Engineer: The target is the DUF2147 domain-containing protein from Granulicella mallensis: MRLLTATYLLLLTLNTSAHAATGVLGDWITPTQSVVRLYPCGSDVCAKIVKVSPTSPETTDLKNPDAGQHNRPLCGLDVGMGFQRIDANHLDGGHLYDPQSGRTYKGTITAEGDDLKLHGYIGISLLGRTEIWHRVSTVVACK

The starting nanobody, numbered sequentially, is: DVQLQASGGGSVQAGGSLRLSCVASQNISRFTPMGWYRQVPGSQRERVALIASDIIEYAGSVEGRFTISRDNAKNSIYLQMNNLKPEDSAVYYCRALLRRPYWGQGTQVTVSS

Predicted structure:
């Protein structure tokens, strides 16, 4: 009696490719140094605040048109939802809430390298606002 | 609008060092994110470095060799470039990472082998 032990030395060469981050998902720094995380939420992409701007005078959502929301923290606040993923670099159909103004914009998001271009509007697109956020490495989310 | 002017470029042999400067034409908040970008003819501009209050980022190709820094009193950012390689040859630009993109004149860096 003997057992055929095929010692199967599988040298898995794990190709840990260090690759530049691409696409819309991940962490993005705003002009005021907030960091917003774009993340999968079902079949859509959502956005939440993971770092509050160091220049914000408030830590709660005091500019919200709904006074019942004024005590909710800015830290961890969901500010974007309903963005359809057209491809890795393009989102359409979503809404983005700006707690500094209390305004909500409907619009599109496009990733181009380390730039995230946000084109939003209230009403018709010809009155739109354009903003650029910039890719950063994943931050430790605020609590 | 903020106007930004990069300077300090020049020619250097591989392994050498250069320090780029960028001065803004008007006061910029010390919280405004700033960046260095470079462009080789026929390519898109790429971000080399970003500085914010507590966040500093580098492109992988320059990490460990380049250092971004900020002097708010002089309304300026800097890029210290050490151990330069021929592939670092490009026009270098600075950018205030504001809502509106602005690309002023750059400064040429040429690294010979």
């Amino acid at each position: 009696m003997r057992l055929l032990t095929a010692t199967y030395l599988l040298l898995l060469t794990l190709n840990t490719s260090a690759h530049a981050a691409t696409g819309v998902l991940g962490d993005w720094i705003t002009p005021t140094q907030s960091v917003v995380r774009l993340y999968p939420c079902g079949s859509d992409v959502c956005a939440k605040i993971v770092k509050v701007s160091p220049t914000s005078p408030e830590t709660t959502d005091l500019k919200n048109p709904d006074a019942g929301q004024h005590n909710r923290p800015l830290c961890g606040l969901d500010v974007g939802m309903g963005f359809q993923r057209i491809d890795a670099n393009h989102l359409d159909g979503g809404h983005l809430y700006d707690p500094q103004s209390g305004r909500t914009y409907k619009g599109t998001i496009t990733a181009e390298g380390d730039d995230l271009k946000l084109h939003g509007y209230i009403g018709i697109s010809l009155l739109g606002r354009t903003e650029i956020w910039h890719r950063v490495s994943t931050v430790v989310a605020c609590k | 609008d903020v106007q930004l002017q990069a300077s300090g470029g020049g020619s250097v042999q591989a392994g050498g060092s250069l320090r780029l400067s960028c001065v803004a034409s008007q006061n910029i908040s010390r919280f405004t994110p700033m960046g260095w970008y470079r462009q080789v003819p026929g390519s898109q501009r790429e971000r080399v470095a970003l500085i914010a209050s507590d966040i500093i980022e580098y492109a992988g190709s320059v990490e460990g060799r380049f250092t971004i820094s900020r002097d708010n009193a002089k309304n300026s950012i800097y890029l210290q470039m050490n151990n330069l390689k021929p592939e670092d040859s490009a026009v270098y630009y600075c950018r205030a990472l504001l809502r509106r993109p602005y690309w002023g004149q750059g400064t040429q860096v040429t690294v010979s082998s």

Analyst: All structures and binding changes here are computed predictions, not observations.

Engineer: The first mutant has E57R and L98Y. Binder E57 contacts target V136 and hydrogen-bonds to S137, while binder L98 grazes target P31, I132 and H134. Does the pair weaken binding?

Analyst: Yes, predicted binding falls sharply, and no reliable pose emerges. Arginine may be unable to replace the acid as a hydrogen-bond acceptor, though either substitution could be responsible.

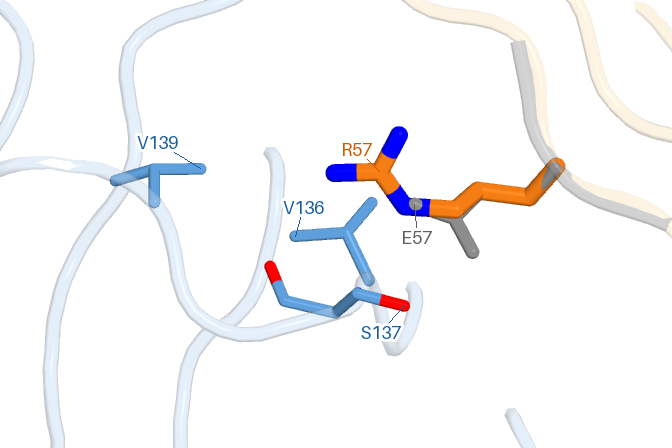
E57R overlaid on the parent pose near target V136, S137 and V139, with the old side chain gray, the new orange and the target blue. Here and below, any dashes link polar atoms that lie close in one sampled model; the text follows the consensus of the predictions, so the two can differ.

Engineer: Binder F31 rests against target P54 and T55, and both it and binder S53 hydrogen-bond to target Q33. Which way does binding move with F31D and S53G?

Analyst: It stays about flat in the prediction. Binder D31 keeps target T55 and the backbone bond to Q33, which the glycine only brushes. Binder R47 gains a salt bridge to target D114, perhaps offsetting the losses.

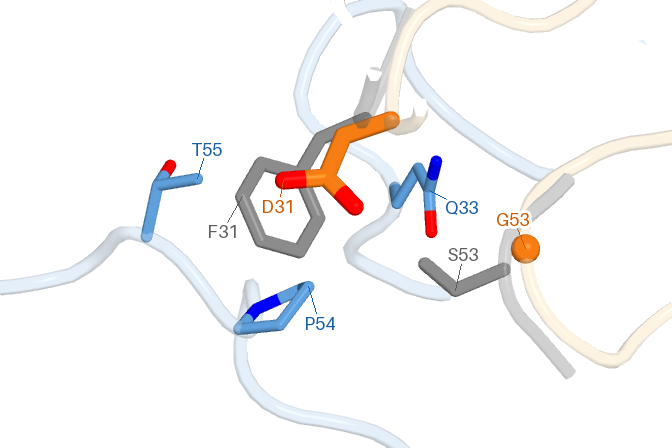
F31D and S53G beside target Q33, P54 and T55.

Engineer: Binder T32 skims target P31 and Q33, and binder R95 forms a salt bridge with target D115. Is T32L with R95N stronger, weaker or unchanged?

Analyst: Much weaker, as modelled, with no dependable placement. Asparagine is short and neutral, so losing the charge pair is a plausible cause.

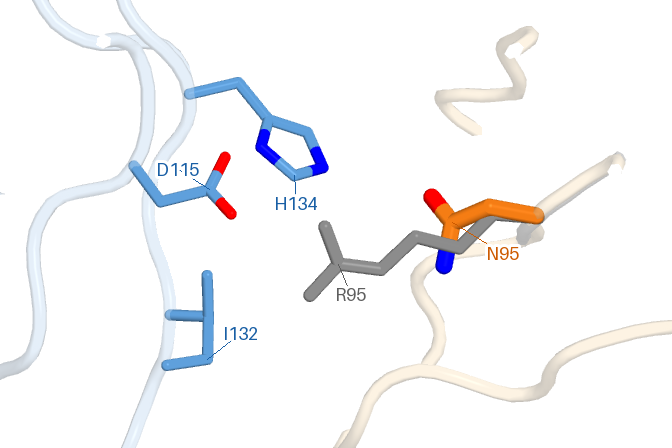
R95N beside target D115, I132 and H134.

Engineer: Binder D54 pairs with target K51, and binder E57 bonds to target S137. Do D54E and E57L affect binding at all?

Analyst: Yes, they greatly weaken predicted binding and leave the pose uncertain. Leucine's side chain cannot hydrogen-bond, which may matter more than lengthening the other acid.

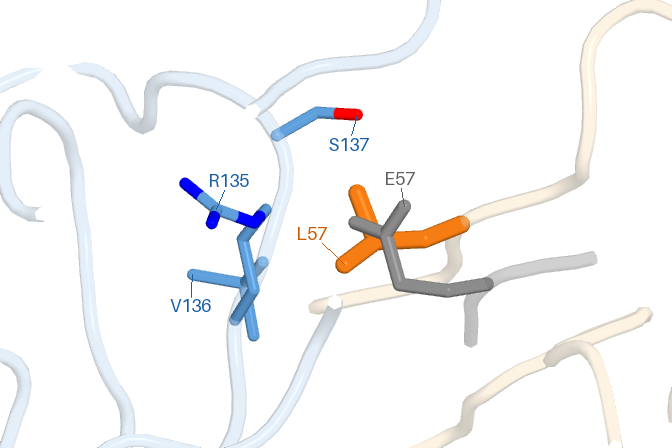
E57L beside target R135, V136 and S137.

Engineer: Binder F31 lies on target P54 and T55, with binder T32 just reaching target P31 and Q33. Does F31W with T32I outperform the parent sequence?

Analyst: It does in the prediction, and becomes the parent sequence. Tryptophan keeps phenylalanine's contacts, and isoleucine grazes target Q33. The gain may be indirect: binder R30 adds a backbone bond to target Q33, binder R47 a salt bridge to target D114, and binder R99 a contact with target P31.

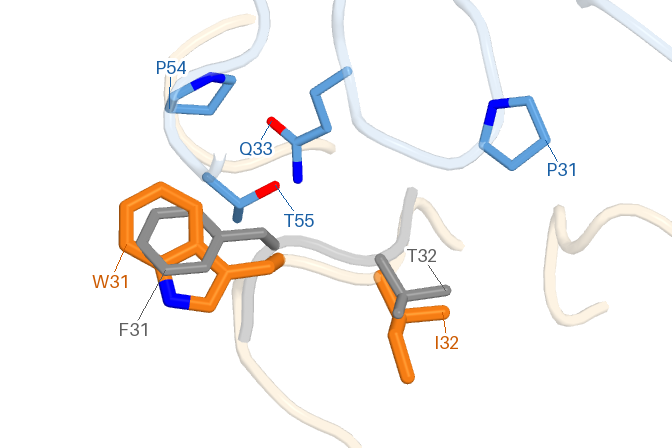
F31W and T32I beside target P31, Q33, P54 and T55.

Engineer: Binder D54 and R95 form salt bridges with target K51 and D115, respectively. Do D54W and R95Y weaken binding?

Analyst: Yes, severely, by the calculation, which finds no trustworthy pose. Bulky neutral rings probably cannot stand in for the two charge pairs.

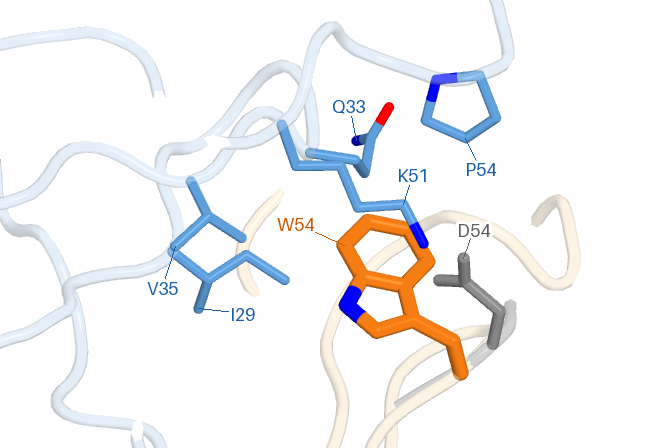
D54W among target I29, Q33, V35, K51 and P54.

Engineer: Binder P33 touches target Q33, and binder E57 holds target V136 and S137. Where does binding go with P33A and E57D?

Analyst: Upward, as predicted by the model, so both carry forward. The pose shifts: binder A33 meets target H134, and binder D57 keeps both bonds to target S137. Binder I32 settles on target I29 and P31, and binder Y37 bonds to target D114, while binder R30 and W31 lose contacts. The smaller side chains may permit this reseating.

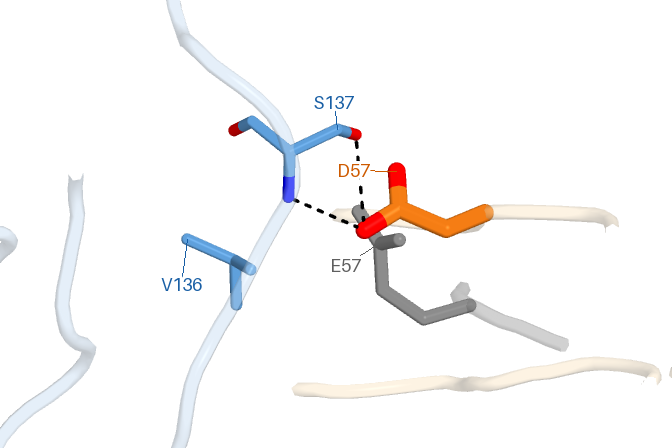
E57D beside target V136 and S137.

Engineer: Binder A33 now sits on target H134, and binder S53 on target Q33. Would you class A33S with S53M as stronger, weaker or unchanged?

Analyst: Far weaker, by prediction. The new serine scarcely reaches target H134, and binder L50 loses target V136. Methionine contacts target I29, Q33 and P54, but its bulk may disturb the neighbouring fit.

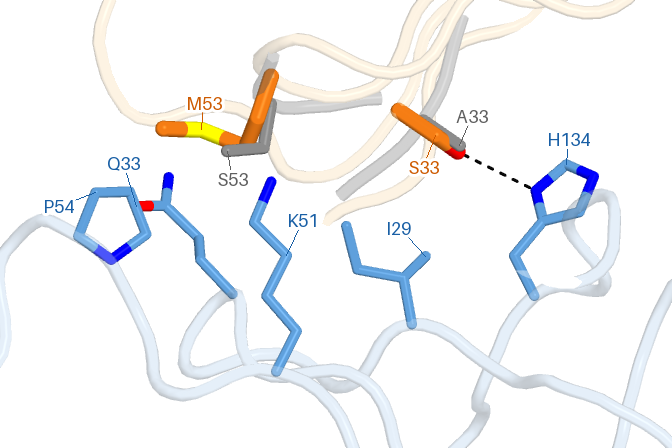
S53M and A33S among target I29, Q33, K51, P54 and H134.

Engineer: Binder R95 pairs with target D115 and bonds to H134, while binder R100 brushes target I132. Do R95E and R100L do anything to binding?

Analyst: Yes, computed binding drops steeply, without a settled pose. Glutamate would likely repel target D115, and all three replacements of binder R95 accompany large losses.

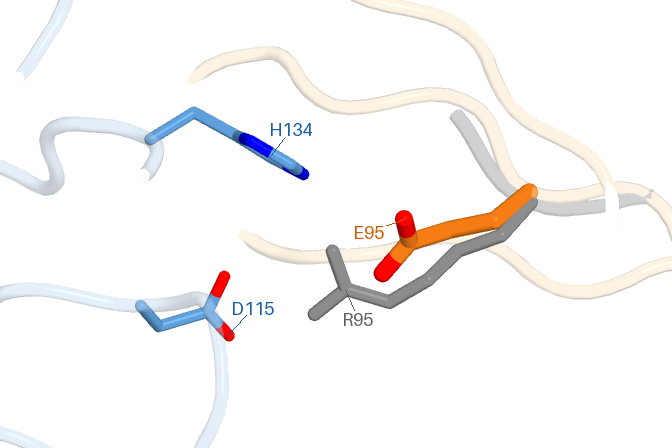
R95E overlaid on the parent pose near target D115 and H134.

Engineer: Binder I32 covers target I29 and P31, and binder A52 also meets target I29. Is it fair to say I32V with A52S beats the parent sequence?

Analyst: No, it is predicted to fall far short, with its placement unresolved. Trimming one side chain and making the other polar may spoil the hydrophobic fit around target I29.

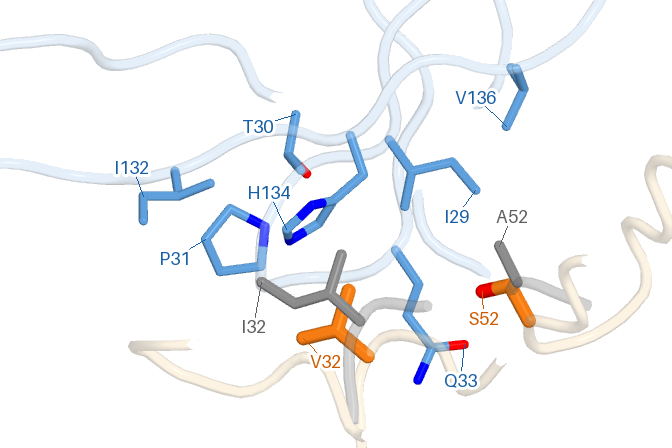
I32V and A52S among target I29, T30, P31, Q33, I132, H134 and V136.

Engineer: Binder L97 lies against target I132 and H134. Does L97F, together with I32V at the target's I29 and P31 patch, weaken binding?

Analyst: Yes, modelled binding declines. Valine leaves that patch, and phenylalanine retains only target H134. Binder Y37 and R95 also lose hydrogen bonds, suggesting that altered shapes unsettle the wider interface.

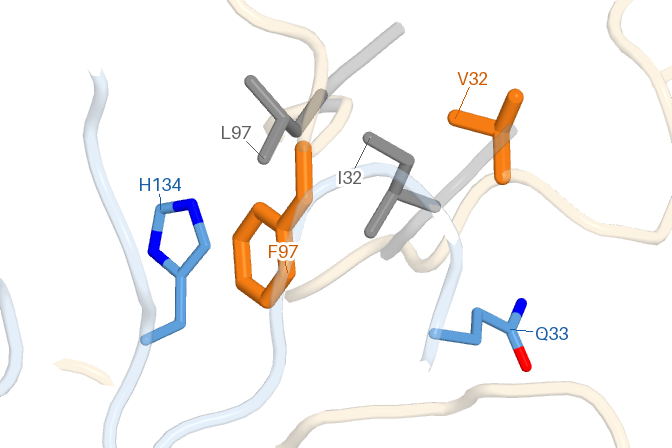
I32V and L97F near target Q33 and H134, with the parent overlaid on the mutant's pose.

Engineer: Binder S53 touches target Q33, and binder D57 bonds twice to target S137. Which direction does binding take with S53G and D57L?

Analyst: Sharply downward in the prediction, with no credible pose. Glycine is tolerated in an earlier pairing, so suspicion falls on losing the acid's hydrogen bonds.

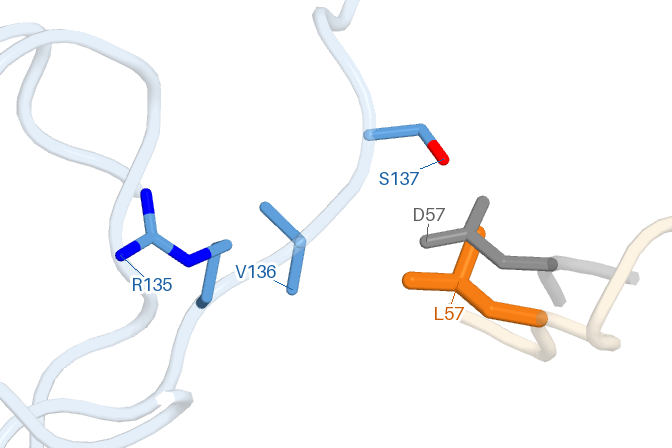
D57L beside target R135, V136 and S137.

Engineer: Binder D54 pairs with target K51, and binder P101 skims target D115 and I132. Where do D54E and P101V belong: stronger, weaker or unchanged?

Analyst: Weaker, as computed. The salt bridge survives and valine still grazes target D115, so the contacts don't clearly explain the loss.

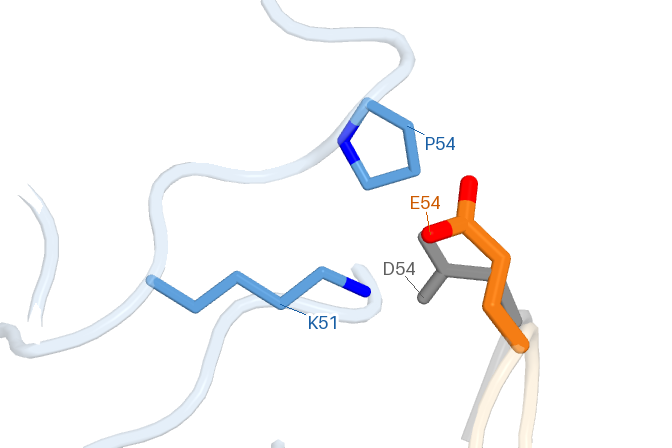
D54E beside target K51 and P54.

Engineer: Binder W31 and Y58 have no lasting target contacts in the parent sequence. Do W31F and Y58L make any difference?

Analyst: Yes, they strengthen predicted binding, and both are kept. Neither new residue steadily touches the target, so direct contacts cannot account for it.

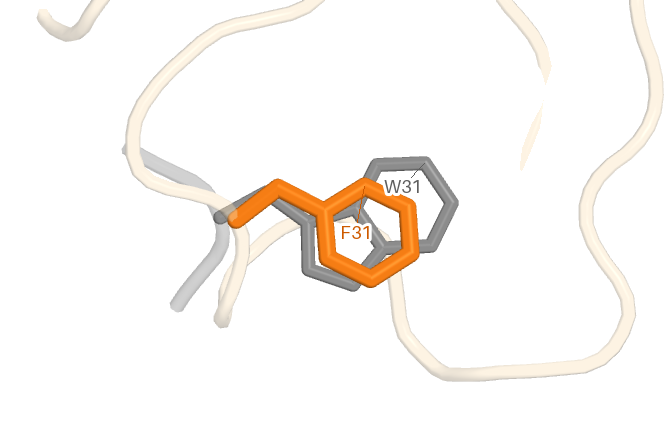
W31F, with no target residue close enough to draw.

Engineer: Binder S53 hydrogen-bonds to target Q33, and binder I55 rests on target V136. Does S53P with I55L outperform the parent sequence?

Analyst: No, it is expected to bind far more weakly. Proline touches target Q33 without the bond, and leucine only brushes target V136 and its surroundings. Binder I32 and Y37 gain hydrogen bonds, but binder A33 and R47 lose contacts. A reshaped CDR2 loop may be the cause.

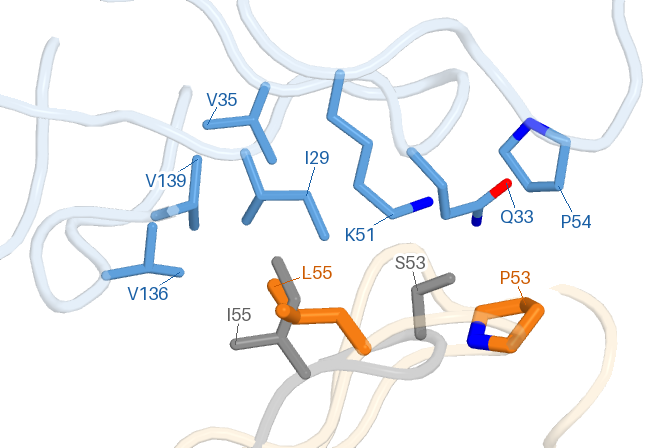
I55L and S53P among target I29, Q33, V35, K51, P54, V136 and V139.

Engineer: Which design is best overall?

Analyst: The one carrying T32I, P33A, E57D and Y58L, with position 31 back to phenylalanine. It has a confidently modelled interface and far better predicted binding than the start: DVQLQASGGGSVQAGGSLRLSCVASQNISRFIAMGWYRQVPGSQRERVALIASDIIDLAGSVEGRFTISRDNAKNSIYLQMNNLKPEDSAVYYCRALLRRPYWGQGTQVTVSS

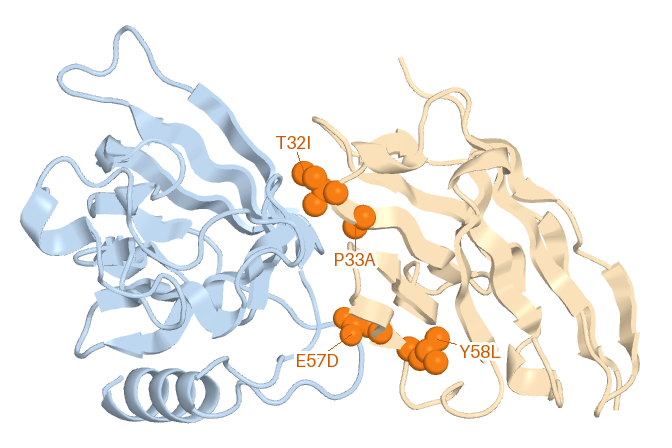
The final complex, with the target pale blue, the binder pale orange and side chains differing from the start as orange spheres.

Engineer: What does this target want from a binder?

Analyst: The predictions favor complementary charges: binder R95, R47 and D54 facing target D115, D114 and K51, respectively. They also favor an acid at binder 57 to hydrogen-bond with target S137, supported by binder Y37 and S53 bonding to target D114 and Q33.

The preferred packing is aliphatic. Binder I32 and A52 cover target P31 and I29, while binder A33, L50, I55 and L97 cover the stretch of target I132, H134 and V136.

Substitutions come in pairs, so individual blame is an inference. Still, the predictions argue against removing the charges at binder 54, 57 or 95, putting methionine or proline at 53, or making 33 or 52 polar. Even conservative swaps such as I32V, D54E and I55L accompany predicted losses.